What does a small helical protein meet when it settles on prephenate dehydratase TdaC, an enzyme from Alphaproteobacteria? It meets a mixed surface: a helix with both greasy and charged residues, a neighbouring strand, and loops rich in polar groups.

Target, TdaC: MDVQFETNSDVGYIPDAETFAWVKQVHTLGPTGTNCERAALSWALRRCQNASVKLHRTMEQAADSVACQDGAVLVGVVAYPHLHSIIYAHIQKMKLLDVFIMNTDNMVLASRTGAEPLTCATHPAPEKLLPTKVERRFVSSNVVAARDCAEGHADGCITTLCAAEKFGLPILRKFGPVPMGFTIHGPLEKRACQDCTQHA

Binder, starting sequence: MSEEMFKQLEGMDPRQMEQIIDFIRAHVVQMLESGERNPAAVRLAIRLIERVLERMKDDPKIQKRAKRILKLLKAVLKRLEES

Predicted starting complex, target first:
């Protein structure tokens, strides 16, 4: 028996434009303005014919929704805590269909005056970019972080480069975008039927 | 993408229109995947697709394709402006 596995179409496979034409909904973690939303929009534009993006409060809720309906896929992110638990919780209904790399938002530390801040507005997700001694004012989005800083509710902020520039905030540090892995999970049956046809 | 592309659309046939739709789509995908946030570029993309729809009213294949892309581009713009 040849162990090269040349017939494994999932390894080294580059899907064509029609591979994901059946997808109608792309589900992922919200809220709006996150890397997961942007990844879902980008993937839908690149791979889908007529799909909409649906956002959920947790990745677990997104996965549950996908597992219960036709024409849906989940966008996961490799940095999500316990992504493996979501994968194994749904192993009988979903499998990995695609993987891609996309840059995260370009994150910066900005301040209203250009001085090193003692307080910073930040969404909870990137707050570890700040030294422990800096007081956090937690906010709902990167744009709100920049706005609150500009309006004087904090000395500085962690936000996107674009948001900092929009509000005219001096940039103290650039953390840059980070290449990040995103995963597409979807139904077993449609993938298995296609494989059976190709073997015939 | 530029305002000059509006003038260039005047003489294009359906195959050229499909290529323009694909170019616009690829440009927006590249913007999203690079981490760039540029709502103005997406607004321009939307206006270009709307011009394609206007000039190709009698071509149902182009109409269907352009409307699909327009829907996604509007969703992209909404999300960029909300964040």
């Amino acid at each position: 028996m040849d162990v090269q596995f040349e017939t494994n179409s999932d390894v080294g496979y580059i899907p064509d434009a029609e591979t994901f034409a059946w997808v109608k909904q792309v589900h992922t973690l919200g809220p709006t303005g996150t890397n997961c939303e942007r990844a879902a929009l980008s993937w839908a534009l690149r791979r889908c014919q007529n799909a909409s993006v649906k956002l959920h409060r947790t990745m677990e809720q997104a996965a549950d929704s996908v597992a219960c309906q036709d024409g849906a896929v989940l966008v996961g992110v490799v940095a999500y805590p316990h992504l493996h638990s979501i994968i194994y919780a749904h192993i009988q209904k979903m499998k990995l269909l695609d993987v891609f790399i996309m840059n995260t938002d370009n994150m910066v530390l900005a301040s209203r005056t250009g001085a090193e801040p003692l307080t910073c507005a930040t969404h909870p997700a990137p707050e570890k970019l700040l030294p422990t001694k800096v007081e956090r004012r937690f906010v709902s989005s990167n744009v709100v972080a920049a706005r609150d800083c500009a309006e004087g509710h904090a000395d500085g902020c962690i936000t996107t480069l674009c948001a900092a520039e929009k509000f005219g905030l001096p940039i103290l540090r650039k953390f840059g975008p980070v290449p990040m892995g995103f995963t597409i999970h979807g139904p077993l049956e449609k993938r298995a039927c296609q494989d059976c046809t190709q073997h015939a | 993408m530029s305002e000059e592309m509006f003038k260039q659309l005047e003489g294009m046939d359906p195959r050229q229109m499909e290529q323009i739709i694909d170019f616009i789509r690829a440009h927006v995908v590249q913007m999203l995947e690079s981490g760039e946030r540029n709502p103005a570029a997406v607004r321009l993309a939307i206006r270009l697709i709307e011009r394609v729809l206007e000039r190709m009213k009698d071509d149902p294949k182009i109409q269907k394709r352009a409307k699909r892309i327009l829907k996604l581009l509007k969703a992209v713009l909404k999300r960029l402006e909300e964040s």

No affinity experiment stands behind the outcomes below; they and the structures alike are computed predictions.

On the target, the central helix offers Leu41, Ala44 and Leu45 for packing, with Glu37, Arg38, Ser42 and Arg46 supplying charge and polarity. The strand brings Met102 and Asn103, and the loops bring Gln49 and Asn50. The binder answers with two helices. Its second carries Arg25, Val28, Val29, Leu32, Glu33 and Ser34. Its fourth carries Arg68, Leu72, Val76 and Arg79. Each mutant below is compared with the parent sequence, meaning the best design so far.

### Glutamine at 26, alanine at 82

How do the paired replacements A26Q and E82A, made together, affect binding to the target? Binding is predicted to improve, and by a large margin, so both are carried forward into the parent sequence.

Why? The contacts give only a partial answer. Binder residue 26 has no steady target contact before or after. Glu82, near the end of the binder, only grazes the target's Thr32, and Ala82 touches Thr32 and Lys166 just as lightly. Elsewhere, the side chains of binder Arg68 and Arg79 gain hydrogen bonds to the target backbone at Gln49 and Gly33, while Glu33 loses its packing on Ser42. Those new bonds may help, but nothing here separates the two replacements, so neither can claim the credit.

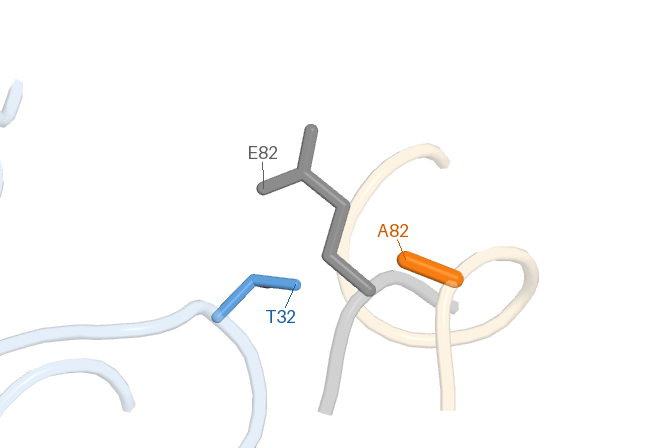
Close-up of E82A on the binder, with the old side chain gray, the new one orange and the target's Thr32 blue. These views use one predicted model apiece and draw its polar contacts as dashes; the text follows the consensus of the predictions, so the two can differ.

### Tryptophan at 37

Suppose we plan to introduce R37W: what happens to binding? It is predicted to decrease, and the parent sequence stays as it is.

Arg37 sits in a binder loop and packs on the target's Cys162. Trp37 leaves that residue, packs on Arg38 instead and forms a hydrogen bond with Asp105. So the new side chain is hardly idle. What it lacks is arginine's positive charge, and beside an acidic residue such as Asp105 that is plausibly the loss that matters.

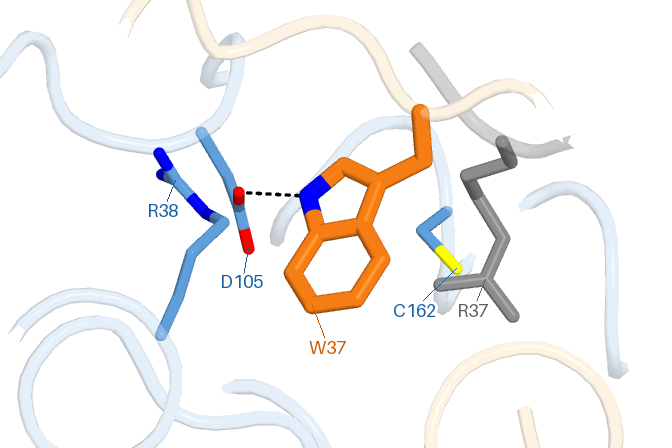
Close-up of R37W on the binder, with the target's Arg38, Asp105 and Cys162.

### Tryptophan at 29

And how should we characterise the binding outcome of V29W? As impaired binding, by prediction; Val29 stays.

Val29 lies on the binder's second helix, packed on the target's Leu45 and Arg46. Trp29 keeps both contacts, adds packing on Ser42, and its backbone hydrogen-bonds to Ser42 as well. Should more contact not mean tighter binding? Evidently not always. The likely trouble is size: tryptophan is far bulkier than valine, and room for it may come at a cost. Arg68 also loses its bond to the Gln49 backbone.

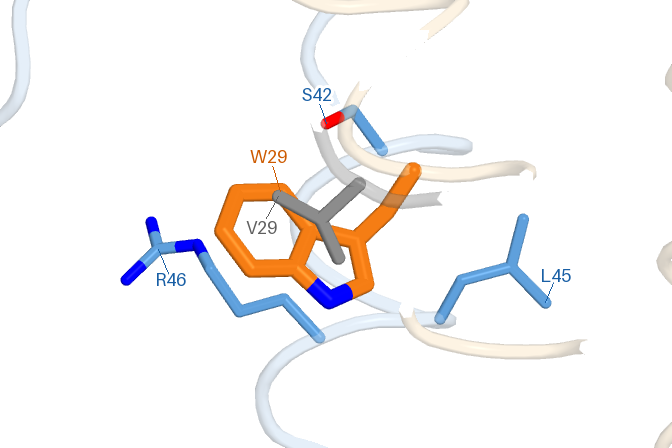
Close-up of V29W on the binder, with the target's Ser42, Leu45 and Arg46.

### Tryptophan at 25, glutamate at 83

Is the combination of R25W and S83E harmful or helpful? Harmful, apparently: the predicted loss is large, and neither replacement is kept.

In the parent sequence, Arg25 does two jobs on the second helix. It packs on the target's Leu45, and its side chain hydrogen-bonds to that residue's backbone. Ser83, at the binder's end, merely brushes Gly33 and Lys166. The mutant cannot be placed on the target with confidence, so there are no new contacts to read. Losing arginine's charge is a reasonable suspect, but the two changes arrive together and the blame cannot yet be assigned.

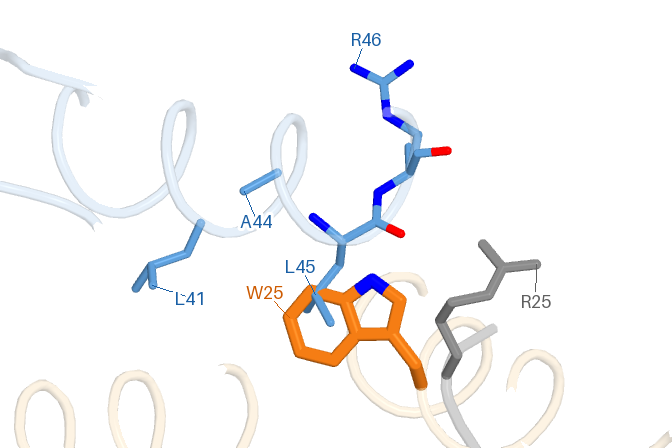
Close-up of R25W laid onto the earlier design's pose, with the target's Leu41, Ala44, Leu45 and Arg46.

### Serine at 76

Can the V76S mutant out-bind the parent sequence? No, the prediction is that it falls short, and Val76 remains.

Val76, on the binder's fourth helix, packs on the target's Leu41. Ser76 is smaller and polar, and it makes only light contact there. A greasy residue such as Leu41 prefers a greasy partner, which probably explains the drop. Arg79's bond to the Gly33 backbone disappears too.

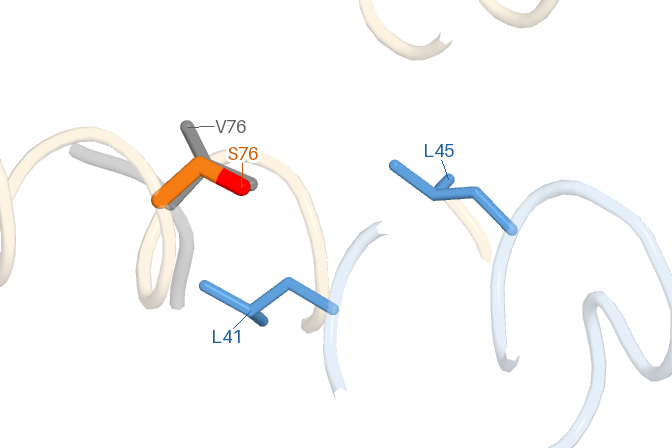
Close-up of V76S on the binder, with the target's Leu41 and Leu45.

### Leucine at 28

Consider V28L, which exchanges one greasy side chain for a slightly larger one. Does it raise, lower or preserve binding? It lowers it, the prediction says, and by a lot. The parent sequence is unchanged.

Here the contacts point the other way. Val28 only skims the target's Leu45, whereas Leu28 packs on it properly, and Glu33 regains packing on Ser42. Against that, Arg25 loses its hydrogen bond to the Leu45 backbone. Is one lost bond enough to account for so large a fall? The contacts do not settle it.

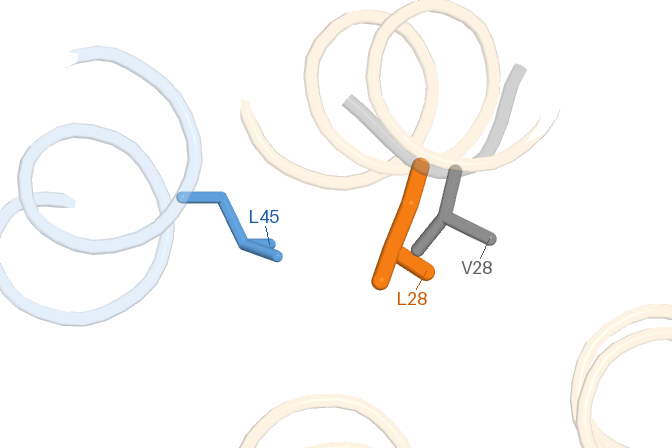
Close-up of V28L on the binder, with the target's Leu45.

### Tyrosine at 71, phenylalanine at 83

What is the effect of K71Y and S83F introduced together? Binding is predicted to suffer, and neither is carried forward.

Phe83 looks productive, packing on the target's Thr32, Gly33, Val143 and Lys166 where Ser83 made only slight contact. Position 71, on the fourth helix, tells another story: Lys71 hydrogen-bonds to the target's Asn50, while Tyr71 gives that up and packs on Ser52. Perhaps the lost polar contact outweighs the added aromatic surface, but the pair alone cannot prove it.

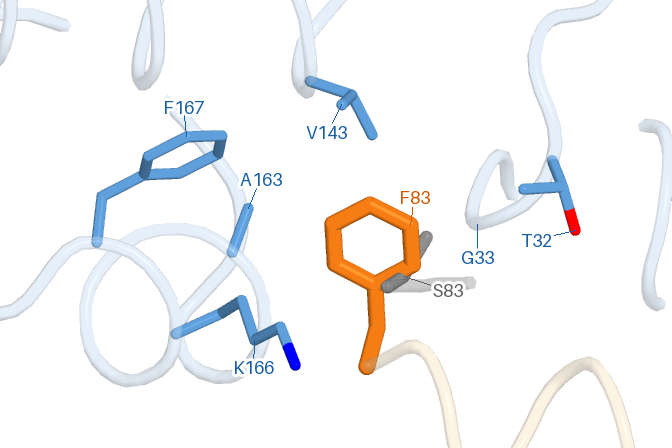
Close-up of S83F on the binder, with the target's Thr32, Gly33, Val143, Ala163, Lys166 and Phe167.

### Threonine at 71

Then what happens to binding if we introduce K71T by itself? It is predicted to decrease, and Lys71 stays.

This mutant isolates position 71. Thr71 makes no steady contact with the target, so the hydrogen bond to Asn50 is gone. Threonine is shorter and uncharged, and probably cannot do lysine's work here. Arg25 also loses its bond to the Leu45 backbone, which may add to the cost.

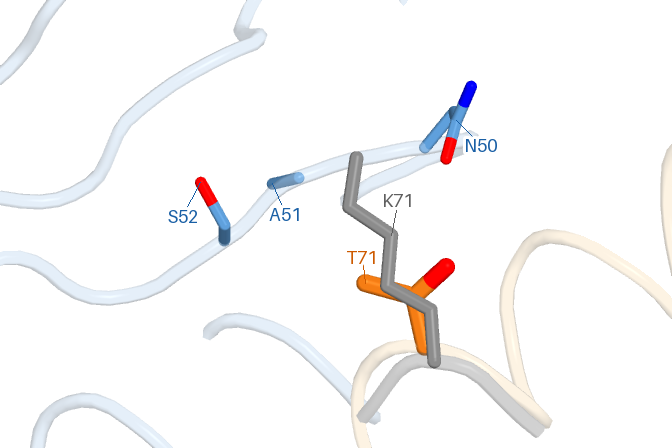
Close-up of K71T on the binder, with the target's Asn50, Ala51 and Ser52.

### Glutamate at 25

How does binding turn out with R25E, now the only change? Severely impaired, by prediction, and Arg25 is retained.

Glutamate reverses the charge, and once again the mutant has no trustworthy placement on the target. Arginine's packing on Leu45 and its bond to that residue's backbone can no longer be counted on. This time no partner shares the blame: position 25 is sensitive in its own right, and a negative charge seems a poor substitute.

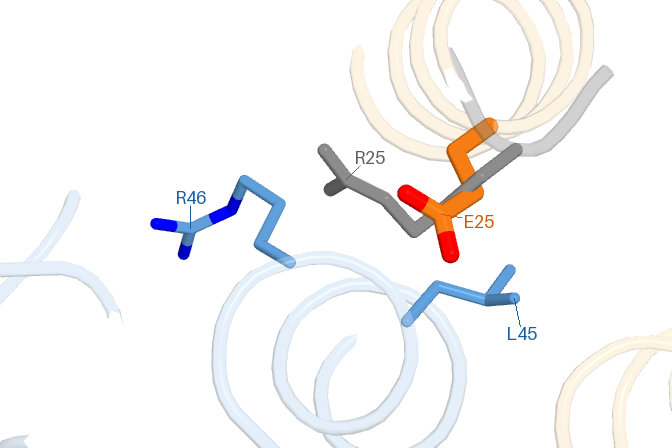
Close-up of R25E on the binder, with the target's Leu45 and Arg46.

### Aspartate at 32, leucine at 37

Is it harmful or helpful to combine L32D with R37L? Harmful, apparently, with a large predicted loss; both are set aside.

Leu32 sits mid-interface on the second helix, packing on the target's Arg38, Leu41 and Ser42, and its backbone hydrogen-bonds to Arg38. Arg37 packs on Cys162. With both replaced, the model finds no dependable arrangement. Putting a charged aspartate where leucine packs against Leu41 is a likely cause, yet Leu37 also removes a positive charge, and the two effects cannot be divided.

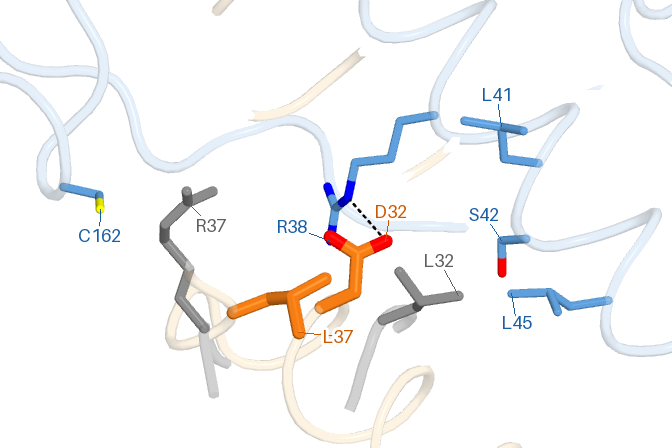
Close-up of L32D and R37L on the binder, with the target's Arg38, Leu41, Ser42, Leu45 and Cys162.

### Phenylalanine at 28

Can the V28F mutant out-bind the parent sequence? No, it is predicted to tie, and Val28 stays in place.

Phe28 skims the target's Leu45 much as Val28 does, which fits an even result. But notice what else happens: Arg25 loses its hydrogen bond to the Leu45 backbone, the same loss seen with V28L, and here without a predicted penalty. That bond alone therefore cannot explain leucine's poor showing, and neither can size, since phenylalanine is larger still.

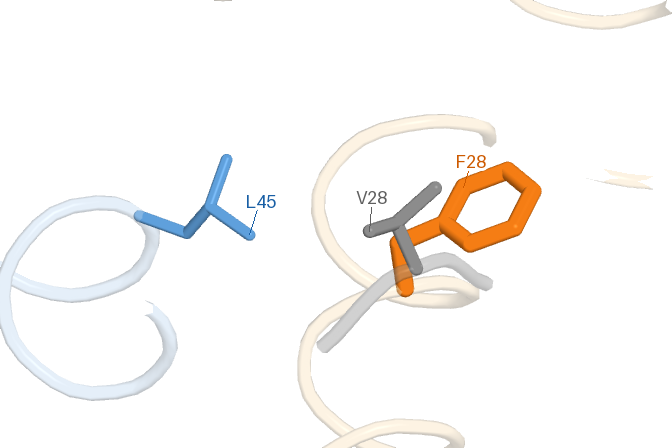
Close-up of V28F on the binder, with the target's Leu45.

### Leucine at 25

Consider R25L: does a greasy side chain at this position raise, lower or preserve binding? It lowers it greatly, according to the prediction, and Arg25 stays.

Leucine might seem a natural partner for the target's Leu45. Yet the mutant has no reliable pose. Leucine's side chain can neither carry a charge nor make arginine's hydrogen bond to the Leu45 backbone, so greasiness alone is probably insufficient.

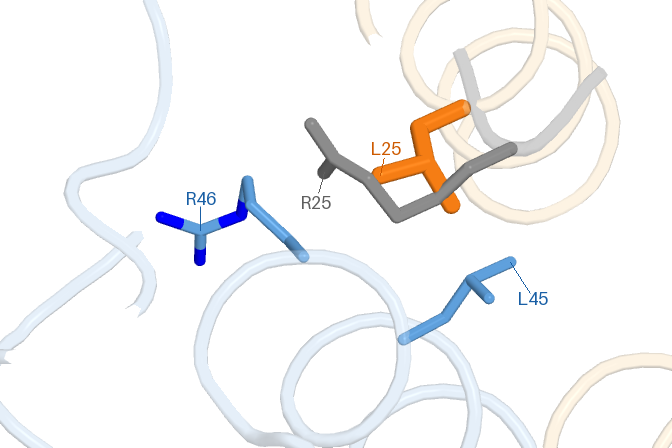
Close-up of R25L on the binder, with the target's Leu45 and Arg46.

### Isoleucine at 29

What does V29I do to binding? Binding is predicted to improve plainly, and Ile29 joins the parent sequence.

Ile29 packs on the same target residues as Val29, Leu45 and Arg46. It is only a little larger and just as greasy, so a modest gain in packing is the likely benefit, without tryptophan's bulk. Arg79 loses its bond to the Gly33 backbone, evidently a tolerable loss.

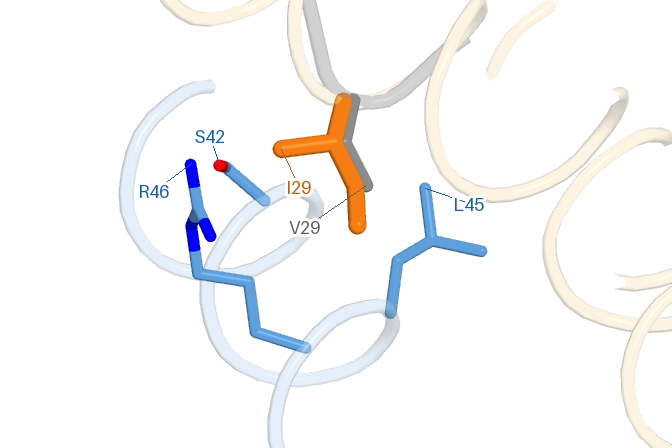
Close-up of V29I on the binder, with the target's Ser42, Leu45 and Arg46.

### Alanine at 79

If we introduce R79A, stripping a busy side chain from the fourth helix, what happens to binding? It is predicted to increase plainly, and Ala79 is carried forward.

This is surprising at first. Arg79 forms salt bridges with the target's Glu37 and Asp105, hydrogen-bonds to the Thr34 backbone, and packs on Gly33, Glu37 and Arg38. Ala79 keeps only the packing on Glu37. But Arg79 also lies close to Arg38, another positive charge, and relief from that repulsion may be part of the gain. Meanwhile the backbones of Glu33 and Ser34 gain hydrogen bonds to Asn103, and Ala82 packs on Thr32, while Arg68 gives up its contacts with Gln49.

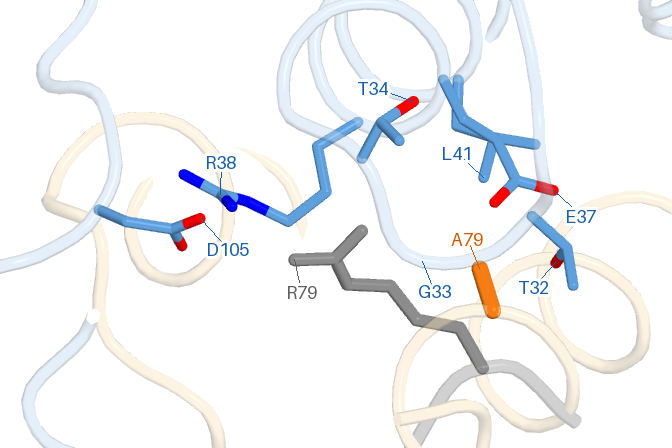
Close-up of R79A on the binder, with the target's Thr32, Gly33, Thr34, Glu37, Arg38, Leu41 and Asp105.

### Phenylalanine at 72, glycine at 79

How should we characterise L72F combined with A79G? As impaired binding, by prediction; Leu72 and Ala79 both remain.

Phe72 keeps Leu72's packing on the target's Ala44 and Leu45 and adds Leu41. Gly79, having no side chain, barely meets Glu37, and Val76 loses its packing on Leu41. Lost greasy contact at Leu41 from Val76 may contribute, but the two replacements are not separated.

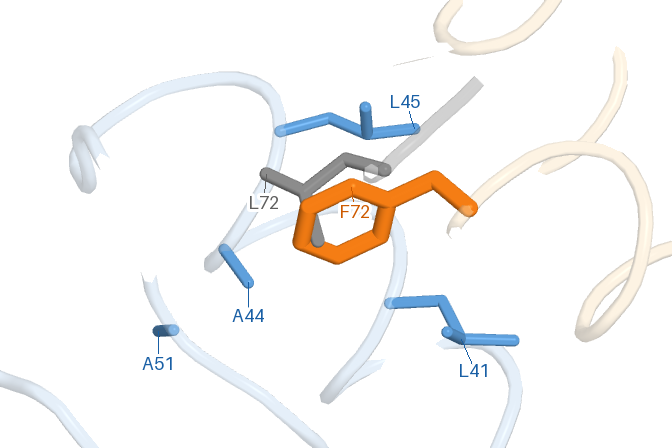
Close-up of L72F on the binder, with the target's Leu41, Ala44, Leu45 and Ala51.

### What this target wants from a binder

Which sequence stands best at the end? The one carrying A26Q, E82A, V29I and R79A, predicted to bind far better than the starting design.

Final binder sequence: MSEEMFKQLEGMDPRQMEQIIDFIRQHVIQMLESGERNPAAVRLAIRLIERVLERMKDDPKIQKRAKRILKLLKAVLKALEAS

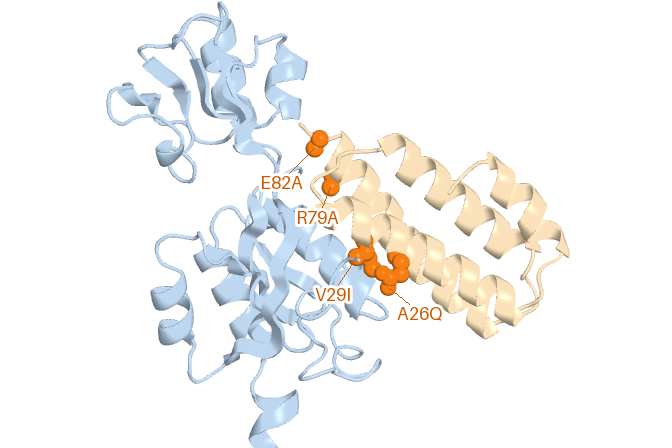
The whole final complex, target pale blue and binder pale orange, with the side chains that differ from the start shown as orange spheres.

So what do the predictions favor? On the second helix, keep arginine at 25: tryptophan (alongside another change), glutamate and leucine all fare far worse. At 29, choose a compact, greasy side chain, with isoleucine ahead of valine and tryptophan too much. Leave valine at 28, where phenylalanine merely ties and leucine fails for reasons the contacts do not reveal. Leucine at 32 suits the patch around the target's Arg38, Leu41 and Ser42, though its aspartate test was shared with a change at 37. Arginine at 37 also looks worth keeping, near Asp105 and Cys162.

On the fourth helix, keep lysine at 71 to reach Asn50, and a greasy residue at 76 to cover Leu41. Leucine at 72 packs well on Ala44 and Leu45, but its phenylalanine test is confounded. At 79, small alanine beats arginine, while glycine remains unresolved.

And what should be avoided? Polar side chains facing Leu41, bulk at 29, and the assumption that more contacts, or more salt bridges, must mean stronger predicted binding.